The binder covers a patch of strands and loops on ribosomal protein uL24 from Buchnera aphidicola, where hydrophobic side chains and accessible backbone are flanked by lysines and arginines. All structures here, and all verdicts on whether a change helps, hurts or preserves binding, are computed rather than measured.

The target: MALKLRRNDSVVILTGKDKGKTGIIKNILSLNQVIVKGLNLIKKHQKPVPSQNKSGGIIEKEAPIHISNIAILNPESNKADRIGFRFEEGRKVRFFKSTGKTIQ

The starting binder, a nanobody: QVQLQESGGGLVQPGGSLRLSCAASGFTGDFANSSWVRQAPGEGREWVSTILSSGGETYYADSVEGRFTIARDNVKNTLYLLMDSLKSDDTAVYYCARLSLEDDGDLLFYWGQGTQVTVSS

The predicted pose of the binder on its target:
Amino acid sequence: MALKLRRNDSVVILTGKDKGKTGIIKNILSLNQVIVKGLNLIKKHQKPVPSQNKSGGIIEKEAPIHISNIAILNPESNKADRIGFRFEEGRKVRFFKSTGKTIQ
Amino acid sequence: QVQLQESGGGLVQPGGSLRLSCAASGFTGDFANSSWVRQAPGEGREWVSTILSSGGETYYADSVEGRFTIARDNVKNTLYLLMDSLKSDDTAVYYCARLSLEDDGDLLFYWGQGTQVTVSS
């Protein structure tokens, strides 16, 4: 199973209250769930965790976003794009489908 | 070689509780996260919960939020899932999973063999 999105990818939100906003993938939680920095914020009660220097209380936290609701952002068009795969010099690389350029 | 072993499953009545455990053994390089995933009969695998290796931040699927708690014991290298207020829809094989990043940038998922949870009246 190949995951198309990676940490630090620029993405655009396709649906919901944050539709049209862009951001950077902060975490990959599963094959179909990600965290985008600063987006999809919710309030959550967090219990104290003194060993991790966490005092608890109510915090704002990025909630998971399903990958069907986001797309890779093409930096040239500044628009949503799709990810393709190909081999370059024996390595599997990602590329933007609209331009054919390799995703670094 | 990394091995993940789930345990703690069983038969429980609706409203009941279970605690699942996942012991890891072998080389365990850097992990980005540790997760629970479940698969009901005839269904695809469904993400349940993740705890990040750094900071210990936790995330839950909407279907289990408020009922399940993920925890990690770094001393024992053991992952837990505390399941409360169980419903028949929670019946599934539960898998412990870990996400690792290889040096060449690929993501690798390590999976255990699974433990059966059955919630029935």
């Amino acid at each position: 199973m190949a995951l198309k999105l990676r940490r630090n990818d620029s993405v655009v939100i396709l649906t919901g209250k944050d539709k049209g906003k862009t951001g950077i993938i902060k975490n990959i939680l599963s094959l179909n769930q990600v965290i985008v920095k600063g987006l999809n914020l919710i309030k959550k009660h967090q219990k104290p965790v003194p060993s991790q220097n966490k005092s608890g209380g109510i915090i704002e936290k990025e909630a998971p976003i399903h990958i069907s609701n986001i797309a890779i952002l093409n930096p040239e068009s500044n628009k949503a794009d799709r990810i393709g795969f190909r081999f370059e010099e024996g390595r599997k690389v990602r590329f933007f489908k609209s331009t054919g350029k390799t995703i670094q | 070689q990394v091995q993940l072993q789930e345990s703690g499953g069983g038969l429980v009545q609706p409203g009941g509780s279970l605690r699942l455990s996942c012991a890891a053994s072998g080389f365990t390089g850097d992990f980005a996260n540790s997760s629970w995933v479940r698969q009901a009969p005839g269904e695809g695998r469904e993400w349940v919960s993740t705890i990040l290796s750094s900071g210990g931040e936790t995330y839950y699927a909407d279907s289990v939020e408020g009922r399940f708690t993920i925890a990690r014991d770094n001393v024992k290298n053991t992952l837990y899932l505390l399941m409360d207020s169980l419903k028949s829809d929670d019946t599934a094989v539960y898998y412990c999973a870990r996400l690792s990043l290889e040096d060449d940038g690929d993501l690798l998922f390590y999976w255990g063999q699974g433990t059966q949870v059955t919630v029935s009246s």

Numbering is sequential along each chain and follows no antibody scheme. Every substitution is in the binder, and each mutant is built on and compared with the baseline, the best design so far.

## Positions 33 and 109

What does N33E + F109S do? The mutant is predicted to bind worse. In the baseline, N33 in CDR1 hydrogen-bonds to the backbone of target I28, and F109 in CDR3 rests against target S30 and L31. The mutant cannot be placed reliably, but serine probably leaves bare the surface that the ring covers.

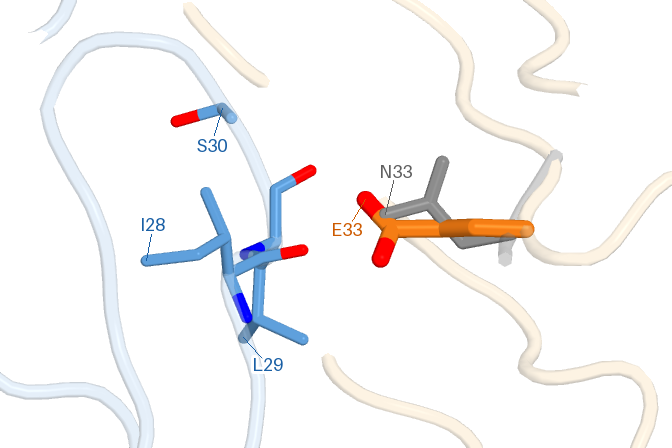
N33E laid onto the baseline pose, with the old side chain gray, the new one orange and target I28, L29 and S30 blue. Dashes in these pictures mark polar contacts in a single prediction; only those that persist from model to model count as bonds in the text.

## Two isoleucines and an aspartate

How does F31D + L99I + L107I fare? It comes out ahead in the prediction and becomes the baseline. In CDR3, I107 keeps the leucine's contacts with target L3 and R6, while position 99 goes from lying against target I28 to grazing I28, L29 and S30. Position 31 in CDR1 has no lasting contact either way, and binder S35 loses its hydrogen bond to the backbone of target L29. These contacts do not explain the gain.

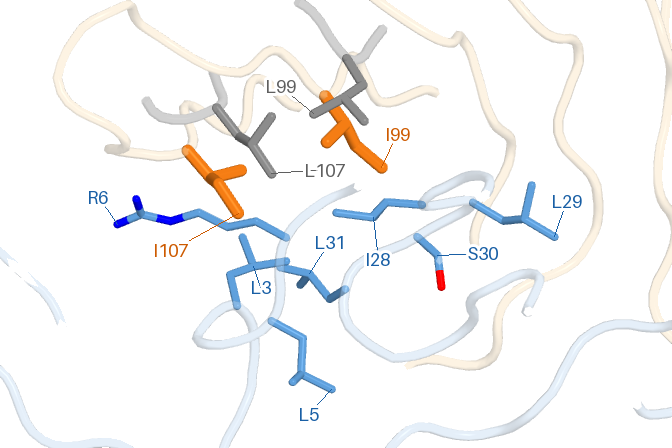
L107I and L99I near target L3, R6, I28, L29 and S30.

## Across the three loops

What comes of S35M + E57P + G105W? The calculation strongly disfavors it. Beforehand, S35 brushes target L29, E57 lies along target K61, and the backbone of G105 hydrogen-bonds to target R6. The new arrangement is uncertain; added bulk may crowd the interface, or proline may distort CDR2.

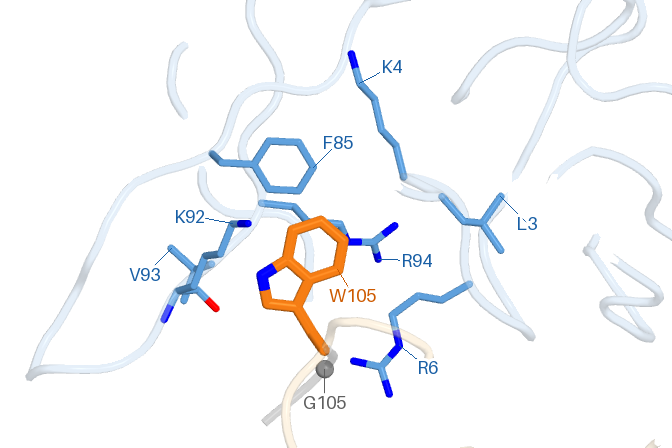
G105W among target L3, R6, F85 and K92.

## A charge and a hydroxyl

Does E57K + Y59F in CDR2 help? Predicted affinity is lower. Both original residues touch target K61, and Y59 also covers target L29 and I35. No dependable structure emerges, but a lysine beside target K61 would plausibly be repelled. The missing hydroxyl may also matter.

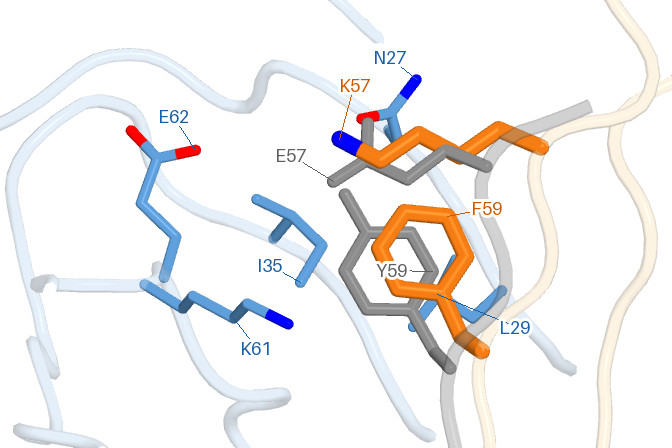
Y59F and E57K beside target L29, I35 and K61.

## Moving a tyrosine

What about T50V + T58Y + Y59S, all in CDR2? This mutant falls far behind in the prediction. Baseline T50 touches target L29 and hydrogen-bonds to its backbone, while the backbone of T58 bonds to target K61. The new contacts are unknown, but valine lacks threonine's hydroxyl, and serine is unlikely to span target L29 and I35 as Y59 does.

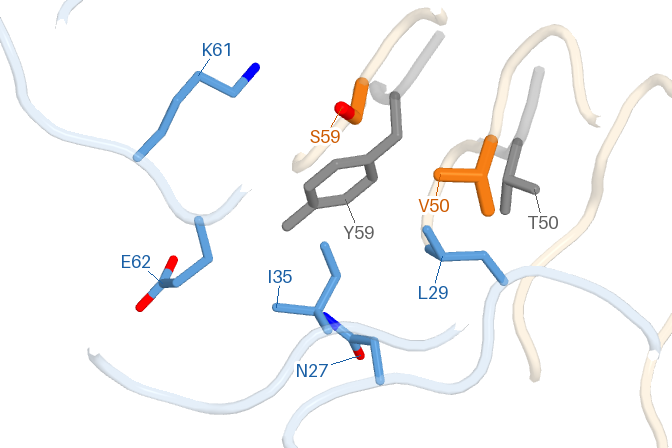
Y59S and T50V with target L29, I35 and K61.

## Positions 35 and 59

Is S35K + Y59T an improvement? It is predicted to bind much worse, and its position on the target is unresolved. Lysine may force a charge against hydrophobic target L29, which S35 only skims, while threonine probably covers less than the Y59 ring.

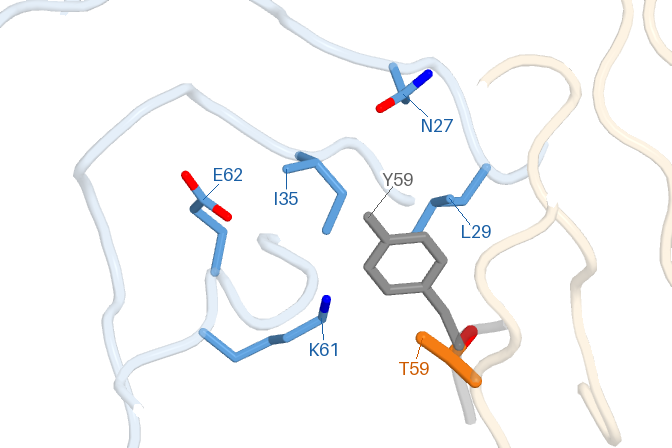
Y59T near target L29, I35 and K61.

## Three polar side chains

Where does N33L + T50A + D106Q land? It is strongly disfavored by the calculation. N33 and T50 hydrogen-bond to the backbone of target I28 and L29, whereas D106 in CDR3 only grazes target R6 and K92. Leucine and alanine side chains cannot form such bonds, a likely cause, though there is no trustworthy structure to confirm it.

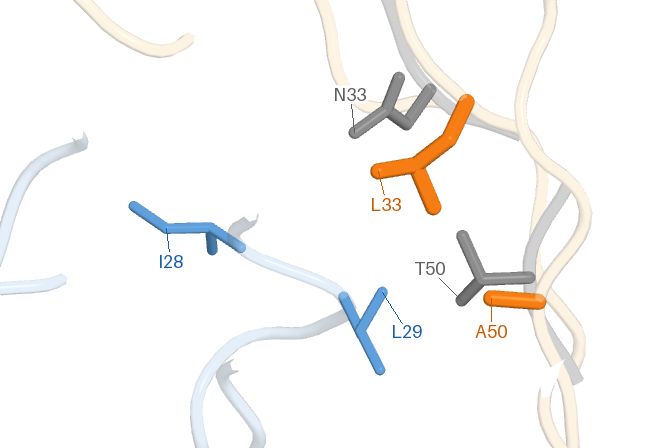
N33L and T50A beside target I28 and L29.

## Positions 52 and 59

How does CDR2 respond to L52G + Y59N? Predicted affinity is much lower. The baseline sets L52 against target N27, and Y59 against target L29, I35 and K61. The mutant finds no clear binding position, perhaps because both substitutions remove nonpolar surface.

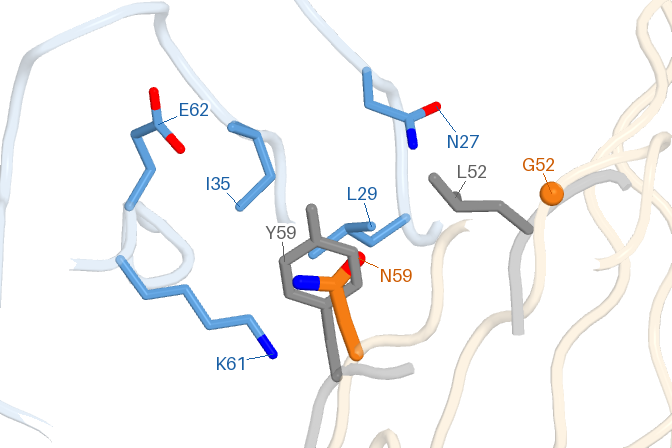
Y59N and L52G with target N27, L29, I35 and K61.

## Two glutamates and a threonine

What follows from D30T + L101E + D106E? The mutant is predicted to bind much better and is the new baseline. In CDR3, L101 merely brushes target R6, but E101 forms a salt bridge with target R7. E106 lightly touches target A2 and R6, and position 30 in CDR1 stays out of steady contact. The backbone hydrogen bond to target R6 passes from binder G105 to D104. An added acid plausibly suits this basic loop, although no mutant isolates its share.

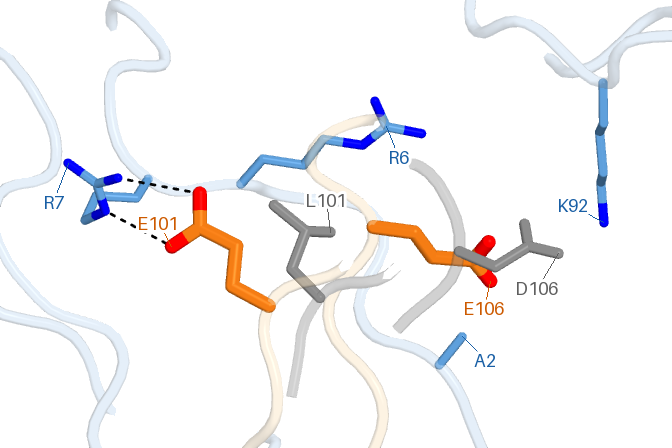
D106E and L101E near target A2, R6, R7 and K92.

## Positions 30 and 55

Does T30S + G55N change anything? Predicted affinity is about the same, so the baseline stays. Neither position, in CDR1 or CDR2, holds a steady target contact before or after. The salt bridge from framework E65 to target K44 disappears, which suggests that it contributes little.

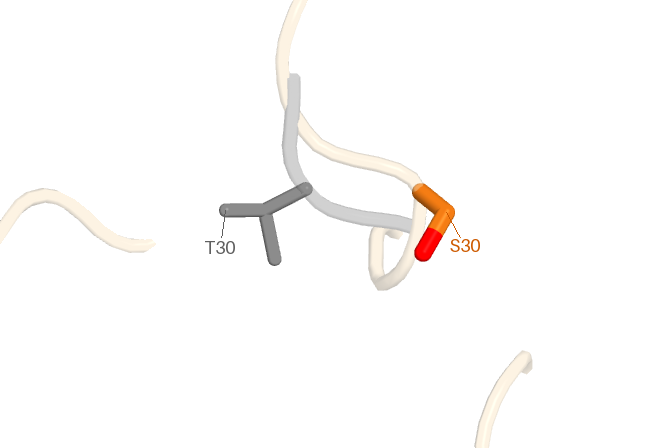
T30S, with no target residue close enough to draw.

## Exchanging neighbors

What if two CDR2 residues trade places, as in T58Y + Y59T? The exchange is predicted to destabilize the complex greatly. Position 58 keeps its backbone hydrogen bond to target K61. However, Y59 now reaches target L29, I35, K61 and P64 in the baseline, and T59 retains only L29. A ring next door apparently cannot make up the difference.

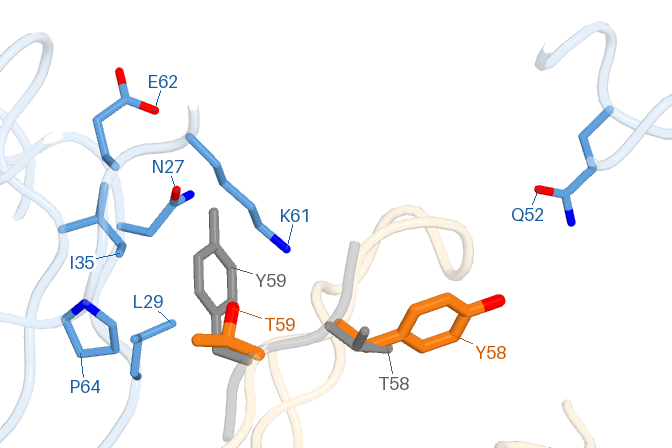
Y59T and T58Y beside target L29, I35, K61 and P64.

## Methionine and proline

How does CDR3 take D104M + I107P? The prediction is roughly level, and neither substitution is kept. M104 preserves the hydrogen bond to target R6, presumably because it runs through the binder's backbone. I107, which in this baseline leans on target I28, gives way to a proline that skims target L3, L5 and R6.

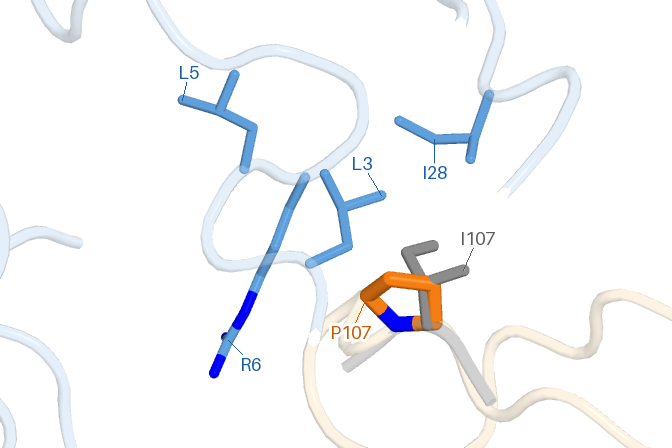
I107P among target L3, L5, R6 and I28.

## Positions 50, 52 and 101

What is the effect of T50L + L52H + E101W? It comes out far behind in the prediction. In the baseline, T50 bonds to the backbone of target L29, L52 meets target N27, and E101 pairs with target R7. The mutant's placement is uncertain, but losing both the hydroxyl and the negative charge could account for the drop.

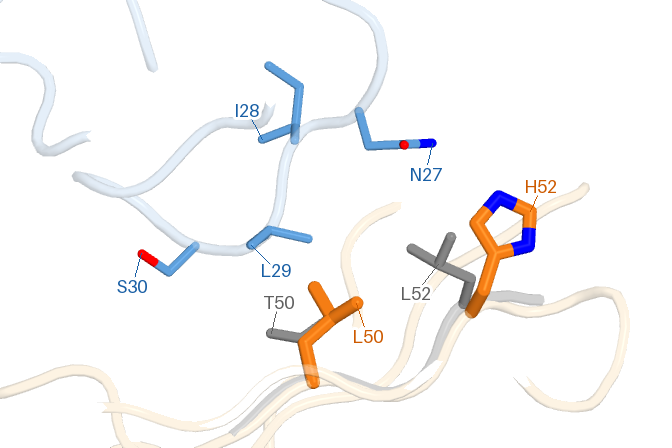
L52H and T50L laid onto the baseline pose, near target N27, I28, L29 and S30.

## Arginine and tyrosine

Does S35R + F109Y suit the target? It is predicted to bind far worse, with no reliable geometry to inspect. Arginine may be too large for the space S35 occupies beside target L29. Tyrosine keeps the ring that meets target S30 and L31, and its hydroxyl cannot be judged separately.

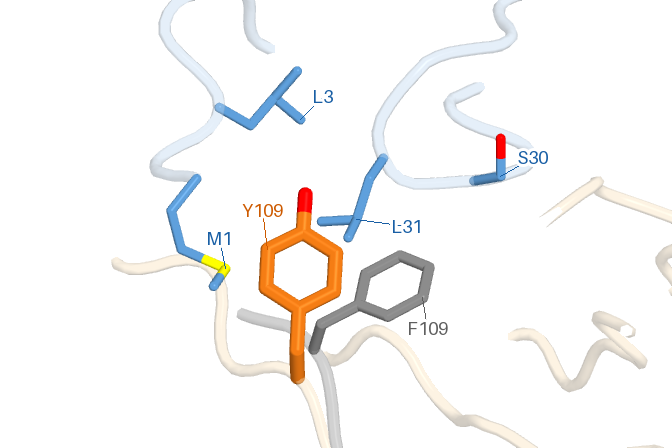
F109Y with target M1, L3, S30 and L31.

## Positions 32 and 108

What happens with A32G + L108I? The calculation favors this mutant, which becomes the baseline. Neither position 32 in CDR1 nor 108 in CDR3 has a persistent target contact before or after, so the contacts offer no explanation. An effect on loop shape is possible.

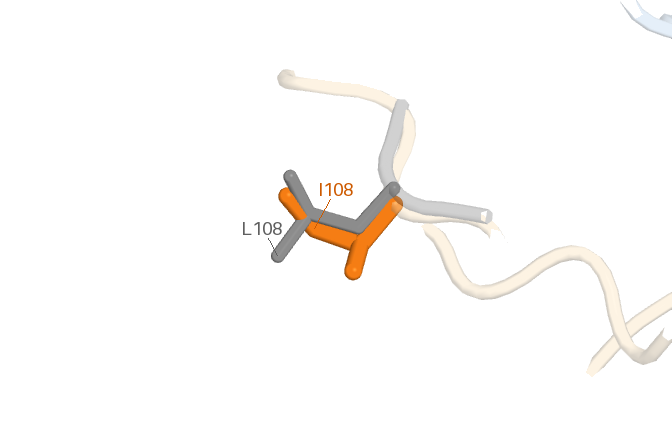
L108I, with no target residue within drawing distance.

## Glutamine and serine

Can CDR3 use I99Q + F109S? Predicted affinity is far lower. Where I99 nestles against target I28 and L29, Q99 hydrogen-bonds to their backbone, and S109 loses the ring's contacts with target S30 and L31. The new bonds seem not to repay the lost hydrophobic contact.

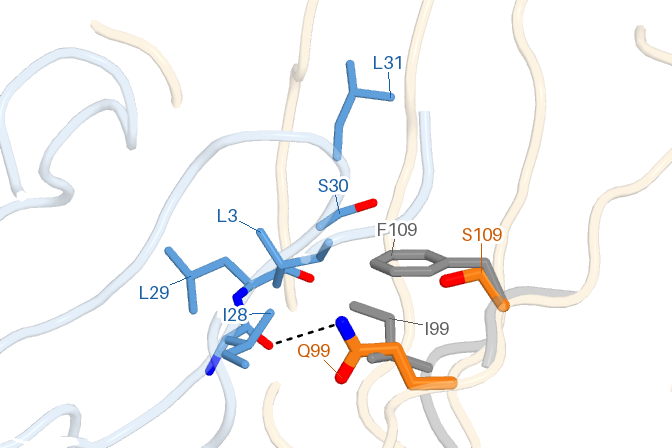
I99Q and F109S beside target I28, L29, S30 and L31.

## Two aromatic rings

How does N33W + G105Y compare? The pair is predicted to destabilize the complex markedly. W33 keeps the hydrogen bond to the backbone of target I28 and presses against target I28 and L29. Position 105 goes from grazing target R6 to bonding with it through the binder's backbone. Yet binder I99 loses its contacts with target I28 and L29, so the added bulk may displace a better-fitting neighbor.

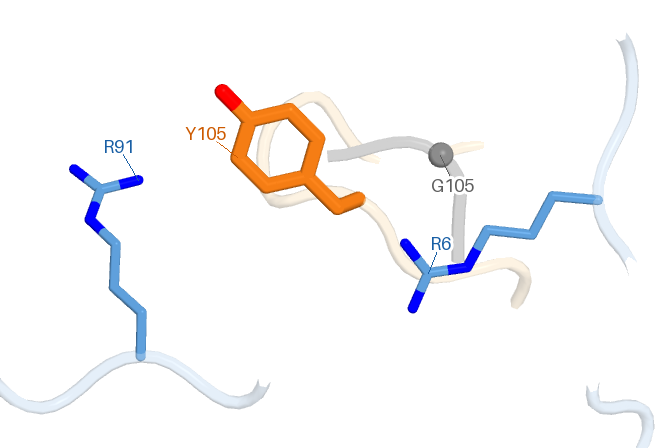
G105Y near target R6 and R91.

## Lysine and arginine

What does T50K + F109R bring? The calculation disfavors it heavily. T50 and F109 normally cover target L29, S30 and L31. The mutant has no well-defined placement, but long, positively charged side chains are probably a poor match for these leucines on an already basic protein.

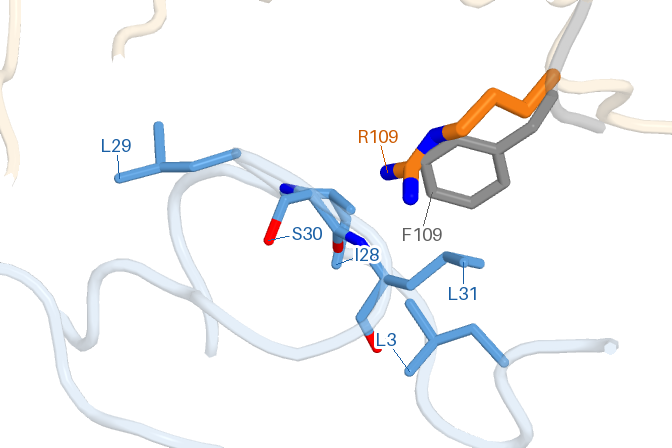
F109R laid onto the baseline pose, with target L3, L29, S30 and L31.

## The resulting design

The best design carries D30T + F31D + A32G + L99I + L101E + D106E + L107I + L108I. It is predicted to bind far better than the start, and its interface is modelled with confidence.

Its sequence: QVQLQESGGGLVQPGGSLRLSCAASGFTGTDGNSSWVRQAPGEGREWVSTILSSGGETYYADSVEGRFTIARDNVKNTLYLLMDSLKSDDTAVYYCARISEEDDGEIIFYWGQGTQVTVSS

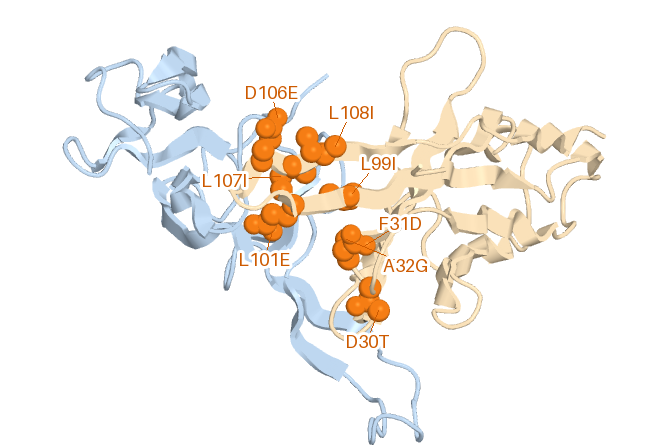
The whole final complex, with the target pale blue, the binder pale orange and the side chains that differ from the start as orange spheres.

## What this target wants

The predictions favor a binder that surrounds target residues 27 to 31 with hydrophobic contact while hydrogen-bonding to their backbone. Small polar N33 and T50 supply the bonds. Aromatic Y59 and F109, aliphatic L52 and I99, and the untested framework residues W47 and W111 supply the cover. At the basic edge, the favored design pairs acidic E101 with target R7 and offers CDR3 backbone to target R6, while positions 104 and 107 appear to tolerate other side chains.

The calculation disfavors mutants with small residues at binder positions 59 or 109, long ones at 35, replacements for N33 or T50, or added positive charge near target L29, L31 or K61. Because the substitutions come in groups, these preferences are inferred from recurring patterns and are not proven for any single residue.